Side-chain changes in a nanobody against a HEAT repeat protein

The target, a HEAT repeat domain-containing protein from a marine sediment metagenome: MAENKDVEGLIGVLIHNKNKHIVKRAIFALGEIKDKKAVEPLIEVGLKSGLITIRSAAIRALGDIGSNEAVKPLTMLMNDEKEKLNVREEISEVLGKIASEEVVTSLIAALG

The starting binder, a nanobody numbered sequentially along its chain: QVQLVESGGGLVQAGGSLRLSCAASRSDIDIRFMGWYRQAPGKQRELVADILRSGTTVYADSVKGRFTIARDNAKNTAYLQMNSLKPEDTAVYYCNARNYSGKEIDLWGQGTQVTVSS

Here is the predicted structure of the unmutated complex.
């Protein structure tokens, strides 16, 4: 296993590598590791990519990480008329995943 | 118009240290990436180090453990501490400041010569 220090290496690949297939694999790996350090690069590079396959990978990775920091950027992209329908549907699913965790957390806090 | 103001660099013996700095001429703009690239004669420009606004860093393998990048977000200024310098580090070092896609902001410094003598 490449260990936790590989997160920074994978972020470097996401930001600097020109091969879309290598970038996509890095995005999937970042989603599996679930380190919050990847959230900013995924939003600012992955979600803003001109390539639909990279945007879709980033959406899934952000959902796997589950950070609330992704909610606003994902919502903005879901409401973007220029975005493909299947990508917007993916965003809806991911937002639902993140929202379910938030509801549970809020309910626990309210009972305390 | 936004410019990068670079400082530091020069001639140093192997094993020595140098500190580069790079300040955007405006502090009121949002710069997501700041970092350095270097170019030796006859070679392609290569990444040295990047730092994101969150503090996340990326280093080239050849400089890990010897170079440290940091930034002051309030001043839009980045710093590169270069320790244990080697002749192989000799190059022109270019500061870069950009947003992630490079579409709104993609600024390059004029370059700073770093020469490491044996």
């Amino acid at each position: 296993m490449a260990e936790n220090k590989d997160v920074e290496g994978l972020i470097g690949v996401l930001i600097h590598n020109k091969n879309k297939h290598i970038v996509k694999r890095a995005i999937f790996a970042l989603g599996e590791i679930k380190d919050k350090k990847a959230v900013e690069p995924l939003i600012e590079v992955g979600l803003k990519s001109g390539l639909i396959t990279i945007r879709s990978a980033a959406i899934r990775a952000l959902g796997d990480i589950g950070s609330n920091e992704a909610v606003k950027p994902l919502t903005m992209l879901m409401n973007d008329e220029k975005e493909k329908l299947n990508v917007r549907e993916e965003i809806s699913e991911v937002l639902g995943k993140i929202a379910s965790e938030e509801v549970v957390t809020s309910l626990i806090a309210a009972l305390g | 118009q936004v410019q990068l103001v670079e400082s530091g660099g020069g001639l140093v013996q192997a094993g020595g240290s140098l500190r580069l700095s790079c300040a955007a001429s405006r502090s009121d703009i949002d710069i997501r990436f700041m970092g350095w690239y270097r170019q030796a004669p006859g070679k392609q420009r290569e990444l040295v180090a990047d730092i994101l606004r969150s503090g996340t860093t990326v280093y080239a393998d050849s400089v890990k453990g010897r170079f440290t990048i940091a930034r002051d977000n309030a001043k839009n200024t980045a710093y590169l501490q270069m320790n244990s310098l080697k002749p192989e580090d000799t190059a022109v070092y270019y500061c870069n400041a950009r947003n992630y896609s490079g579409k709104e902001i993609d600024l390059w410094g004029q370059g700073t010569q770093v020469t490491v003598s044996s």

The site is mostly helical. Target residues I11, I15, P41 and V45 offer nonpolar surface, alongside H16, the acidic D6, E8, E40, E44 and E69, and the basic K37 and K48. At the start, binder R32 forms a salt bridge with target E40, and binder S54 and D50 hydrogen-bond to target E40 and H16, respectively. Binder F33, L47, L52, V58 and Y100 supply the packing. Each reported effect, like each structure, comes from computation rather than measurement.

Following S54K in the binder's CDR2, the complex shows greatly improved predicted binding. The lysine keeps the backbone hydrogen bond to target E40 and trades the serine's side-chain bond for packing against that glutamate. Binder R53 and T56 also gain backbone bonds to E40, although binder R32 now sits near the like charge of target K48. A positive side chain probably suits this acidic patch and helps the loop settle around E40. This variant becomes the working design.

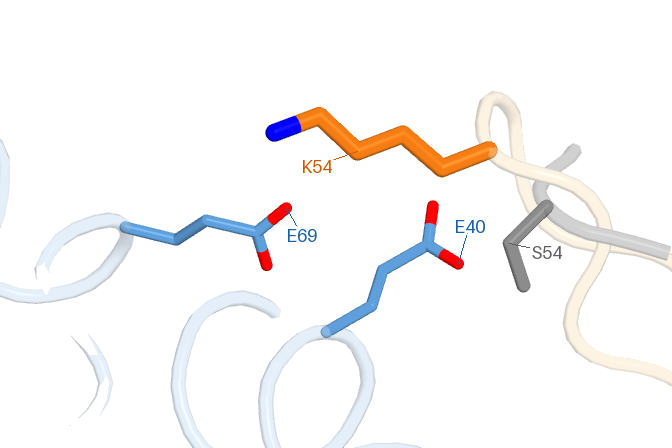
S54K beside target E40 and E69, with the old side chain gray, the new one orange and target residues blue. Only one of the repeated predictions is pictured each time, with dashes for its possible hydrogen bonds; the description keeps to bonds found in a majority of the models.

With L52F, also in CDR2, the binder is predicted to bind less avidly. The leucine rests on target E40 and P41, and the larger ring extends to I15, E44 and V45. Binder Y37 gains a hydrogen bond to target H16, but binder F33, T56 and V58 lose their packing on target E44, I11 and G12, respectively. The ring may win its contacts at its neighbors' expense, and the change is dropped.

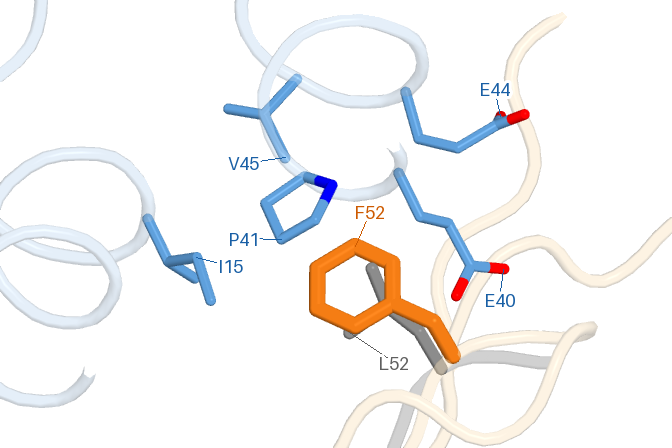
L52F with target I15, E40, P41, E44 and V45.

Predicted binding strength for the L52Q variant is far lower than for the working design. No reliable bound structure emerges, so new contacts cannot be read. A polar amide is probably a poor substitute for leucine against target P41. L52 stays.

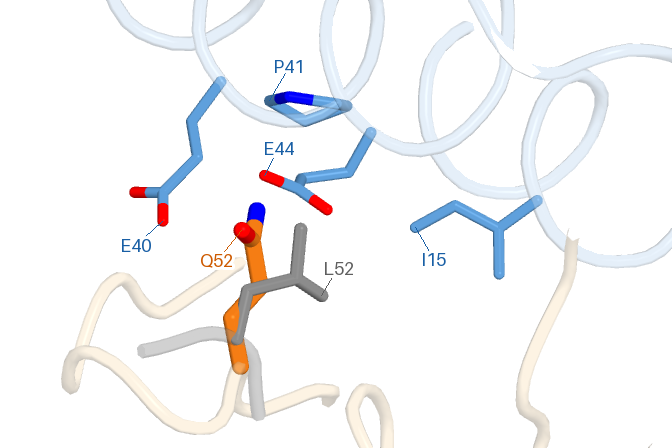
L52Q with target I15, E40, P41 and E44.

Pairing L52F with Y100F in CDR3 seems to diminish predicted affinity. F52 spreads across the target as before, with the same losses at its neighbors. F100 leaves target V45, where the tyrosine sat, and only grazes E44 and K48. Since L52F also falls short alone, the effect of Y100F is unclear, and neither is kept.

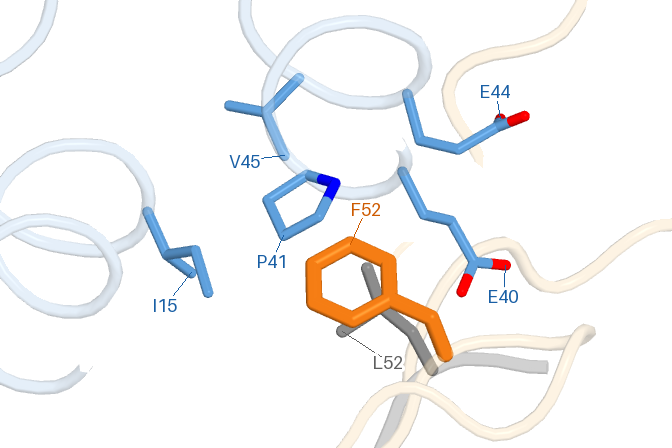
L52F with target I15, E40, P41, E44 and V45.

L52F together with K103P in CDR3 is predicted to weaken binding. Binder position 103 makes no lasting target contact as lysine or proline. F52 again reaches widely while binder F33 and T56 lose contacts, and binder R53 loses its backbone bond to target E40. The working design stands.

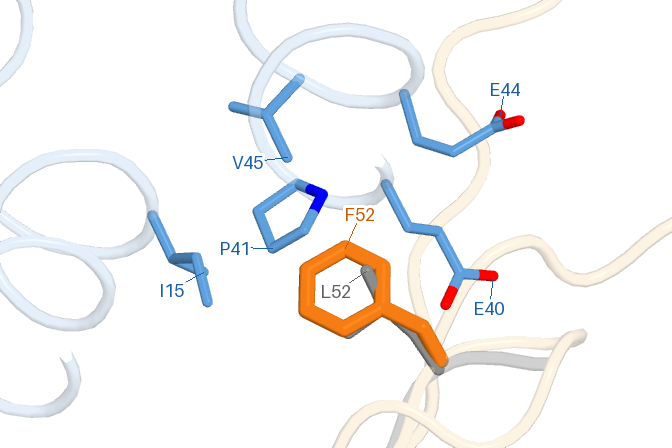
L52F among target I15, E40, P41, E44 and V45.

Following R53I and K54R in CDR2, the complex shows essentially unchanged predicted binding. Both positions keep their backbone bonds to target E40, and the arginine at 54 packs there as the lysine does. Backbone bonding can survive a side-chain swap, and position 54 stays long and positive, which may explain the tolerance. The pair is not adopted at this step.

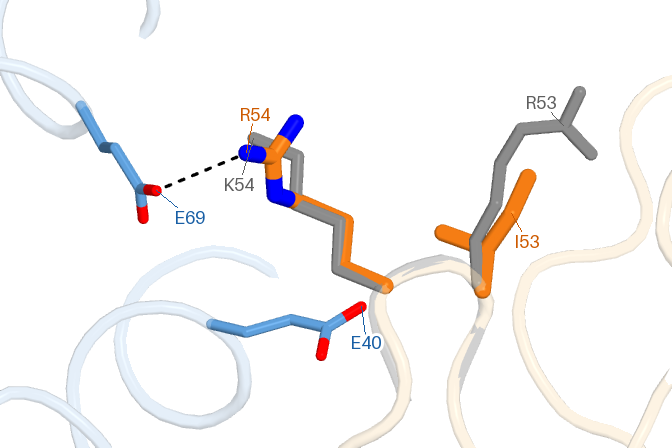
K54R and R53I with target E40 and E69.

With K54E and Y100F, the binder is expected to bind far less avidly. The model finds no convincing placement on the target. A glutamate at 54 would face target E40, making repulsion a plausible cause, though this step does not separate the changes. Both are discarded.

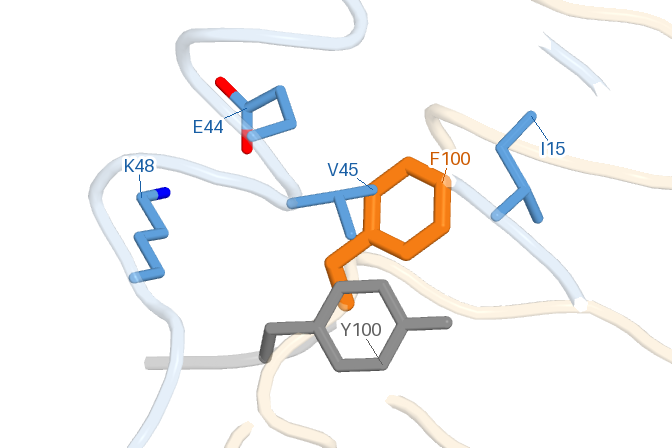
Y100F with target I15, E44, V45 and K48.

Computed binding strength for the variant combining L52F, R53I and K54R is higher than for the working design. F52 covers target I15, E40, P41 and E44, this time without V45, and I53 and R54 keep their backbone bonds to E40. Binder Y37 bonds to target H16 and binder T56 packs on E40, while T56 leaves target I11 and binder F33 leaves I15 and E44.

L52F alone is unfavorable and the other two are neutral as a pair, so the gain appears to depend on the combination. The contacts, much like those of earlier F52 variants, do not clearly show why. All three changes enter the working design.

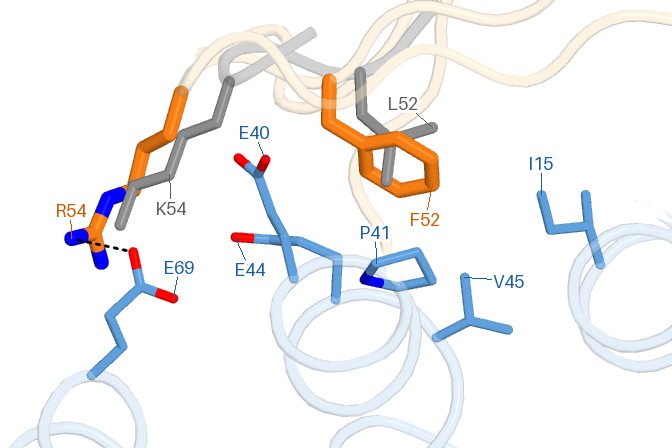
L52F and K54R with target I15, E40, P41, E44, V45 and E69.

The set F33K, F52L and G55E seems to diminish predicted affinity sharply. No trustworthy complex is found. In CDR1, a charge replaces the ring lying on target V45. In CDR2, position 52 shrinks and an acid replaces a glycine that skims target E40. Any of these could be costly, and none is retained.

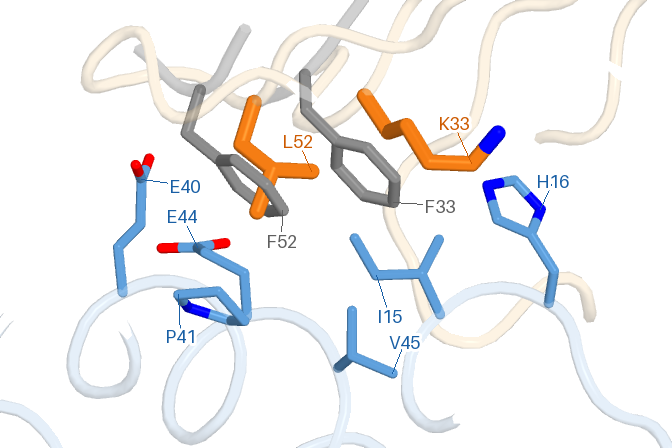
F52L and F33K with target I15, H16, E40, P41, E44 and V45.

Together, D50F, F52L and Y100M greatly weaken modelled binding. In CDR2, the aspartate at 50 only brushes target I15 and H16, whereas phenylalanine packs on I11 and I15. However, L52 retreats to target E40 and P41, M100 keeps V45 but loses K48, and binder F33 shifts from V45 to I15. The new nonpolar contact apparently fails to offset the losses, and the set is rejected.

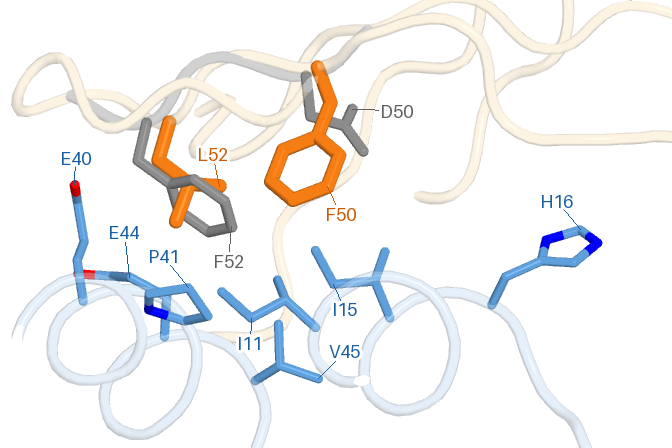
F52L and D50F with target I11, I15, H16, E40, P41, E44 and V45.

Following R32K in CDR1 and S101Y in CDR3, the complex shows severely impaired predicted binding. In the working design, R32 forms a salt bridge with target E44. The shorter lysine still touches E44 but loses the bridge, while remaining near the positive K48. Y101 packs on target K48 and M76 but gives up the serine's hydrogen bond to K48. These polar links probably matter more than the added packing, so R32 and S101 stay.

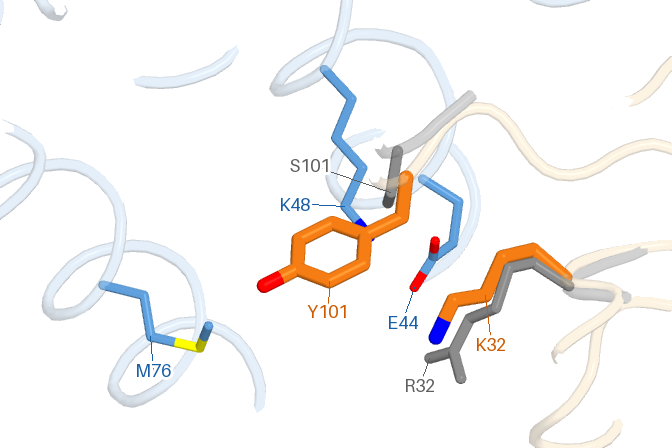
R32K and S101Y with target E44, K48 and M76.

With F52G and R54L, the binder is predicted to bind much less avidly. Its position on the target becomes uncertain. Glycine removes the ring spanning target I15 to P41, and leucine removes the positive charge beside E40. Either loss could be responsible, and both changes are set aside.

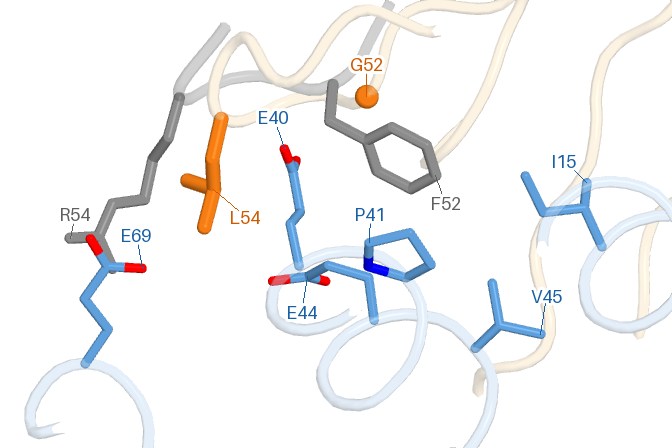
F52G and R54L with target I15, E40, P41, E44, V45 and E69.

Expected binding strength for the V58P and S101P variant is far below that of the working design. It yields no dependable bound structure. V58 in CDR2 normally packs on target E8 and I11, and S101 bonds to target K48. Proline restricts the backbone and cannot donate a hydrogen bond, so it may disrupt either site. Neither change is carried forward.

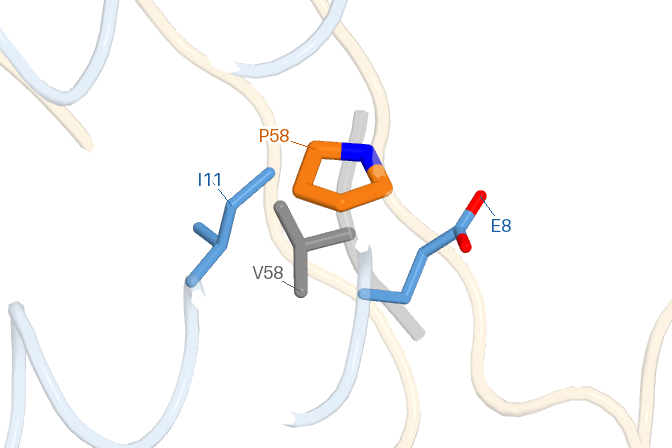
V58P with target E8 and I11.

Combining T57R in CDR2 with E104G in CDR3 seems to enhance predicted affinity. Position 57 loses its backbone bond to target K37, and the arginine only skims E8 and K37. Position 104 has no stable target contact before or after. Elsewhere, binder F33 regains target E44, binder D50 packs on I15 and binder R98 bonds to the I15 backbone, while binder Y37 loses its bond to H16. The benefit may be indirect, through loop adjustment or a more positive charge facing an acidic site. Neither change can be credited alone, and both join the working design.

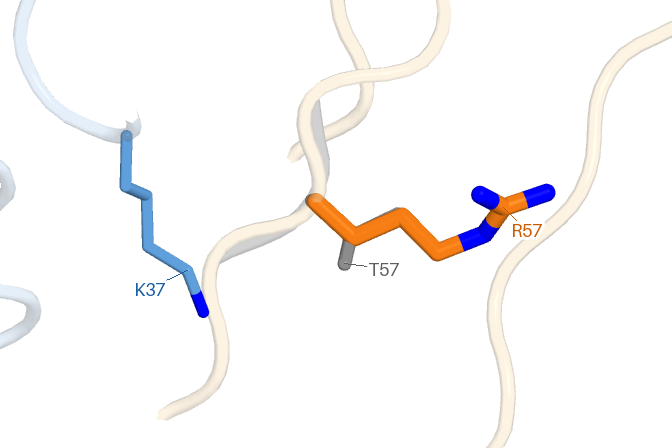
T57R with target K37.

T56N with Y59W, both in CDR2, is predicted to weaken binding drastically. The binder no longer finds a well-defined position. T56 normally bonds to target E40 through both backbone and side chain and packs on E40 and P41, while the Y59 backbone bonds to target E8. Asparagine may fit the first site poorly, or tryptophan's bulk may disturb the second. Both are dropped.

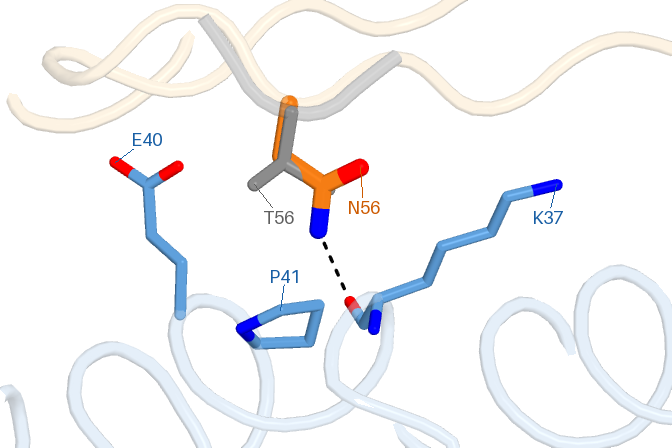
T56N with target K37, E40 and P41.

Following Y100F alone, the complex shows impaired predicted binding. The ring still packs on target V45 and K48, but binder D50 and R98 lose their contacts with target I15. The tyrosine hydroxyl makes no evident bond to the target, so any role it has is probably indirect. Y100 stays.

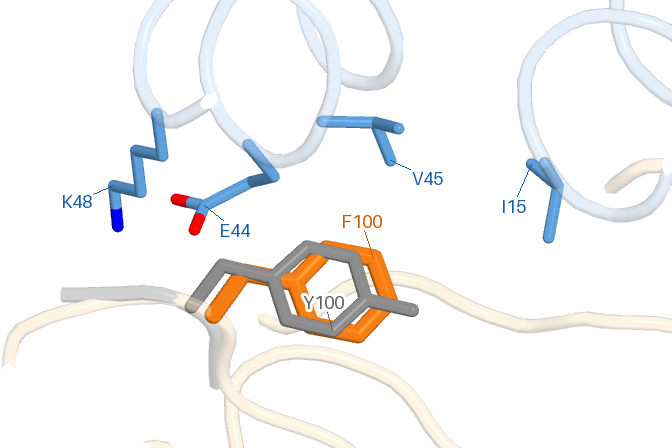
Y100F with target I15, E44, V45 and K48.

The best design overall carries L52F, R53I, S54R, T57R and E104G. It has a confidently modelled interface and is predicted to bind far better than the start.

Its sequence is: QVQLVESGGGLVQAGGSLRLSCAASRSDIDIRFMGWYRQAPGKQRELVADIFIRGTRVYADSVKGRFTIARDNAKNTAYLQMNSLKPEDTAVYYCNARNYSGKGIDLWGQGTQVTVSS

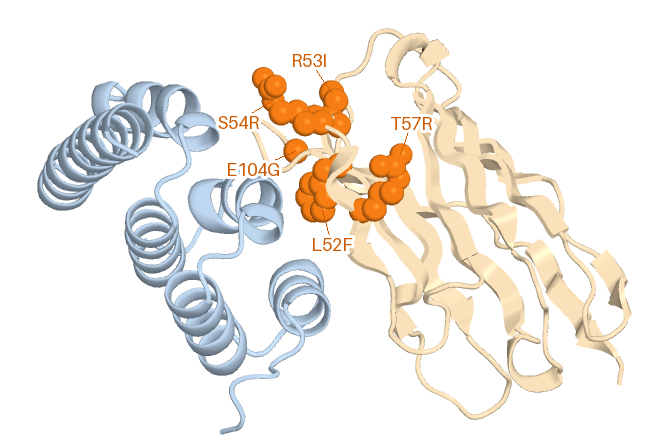
The final complex, with the target pale blue, the binder pale orange and side chains that differ from the start as orange spheres.

For this target, the predictions favor a CDR2 loop that holds E40 through backbone hydrogen bonds, with threonine at binder position 56 and a long positive side chain at 54. In the final model, R54 also forms a salt bridge with target E69. Position 52 calls for a hydrophobic side chain over target P41, with phenylalanine preferred only alongside I53 and R54. Binder F33 and Y100 cover target V45, and binder R32 and S101 make polar links to target E44 and K48. Binder V58, Y59 and K64 hold the edge around target E8, while binder Y37, L47, D50 and R98 meet target I15 and H16.

The predictions argue against glutamine at 52 and phenylalanine at 100. Less certainly, since these changes come only in combinations, they disfavor glycine at 52, acids at 54 or 55, a charge at 33, prolines at contact positions, and trading polar links for bulk.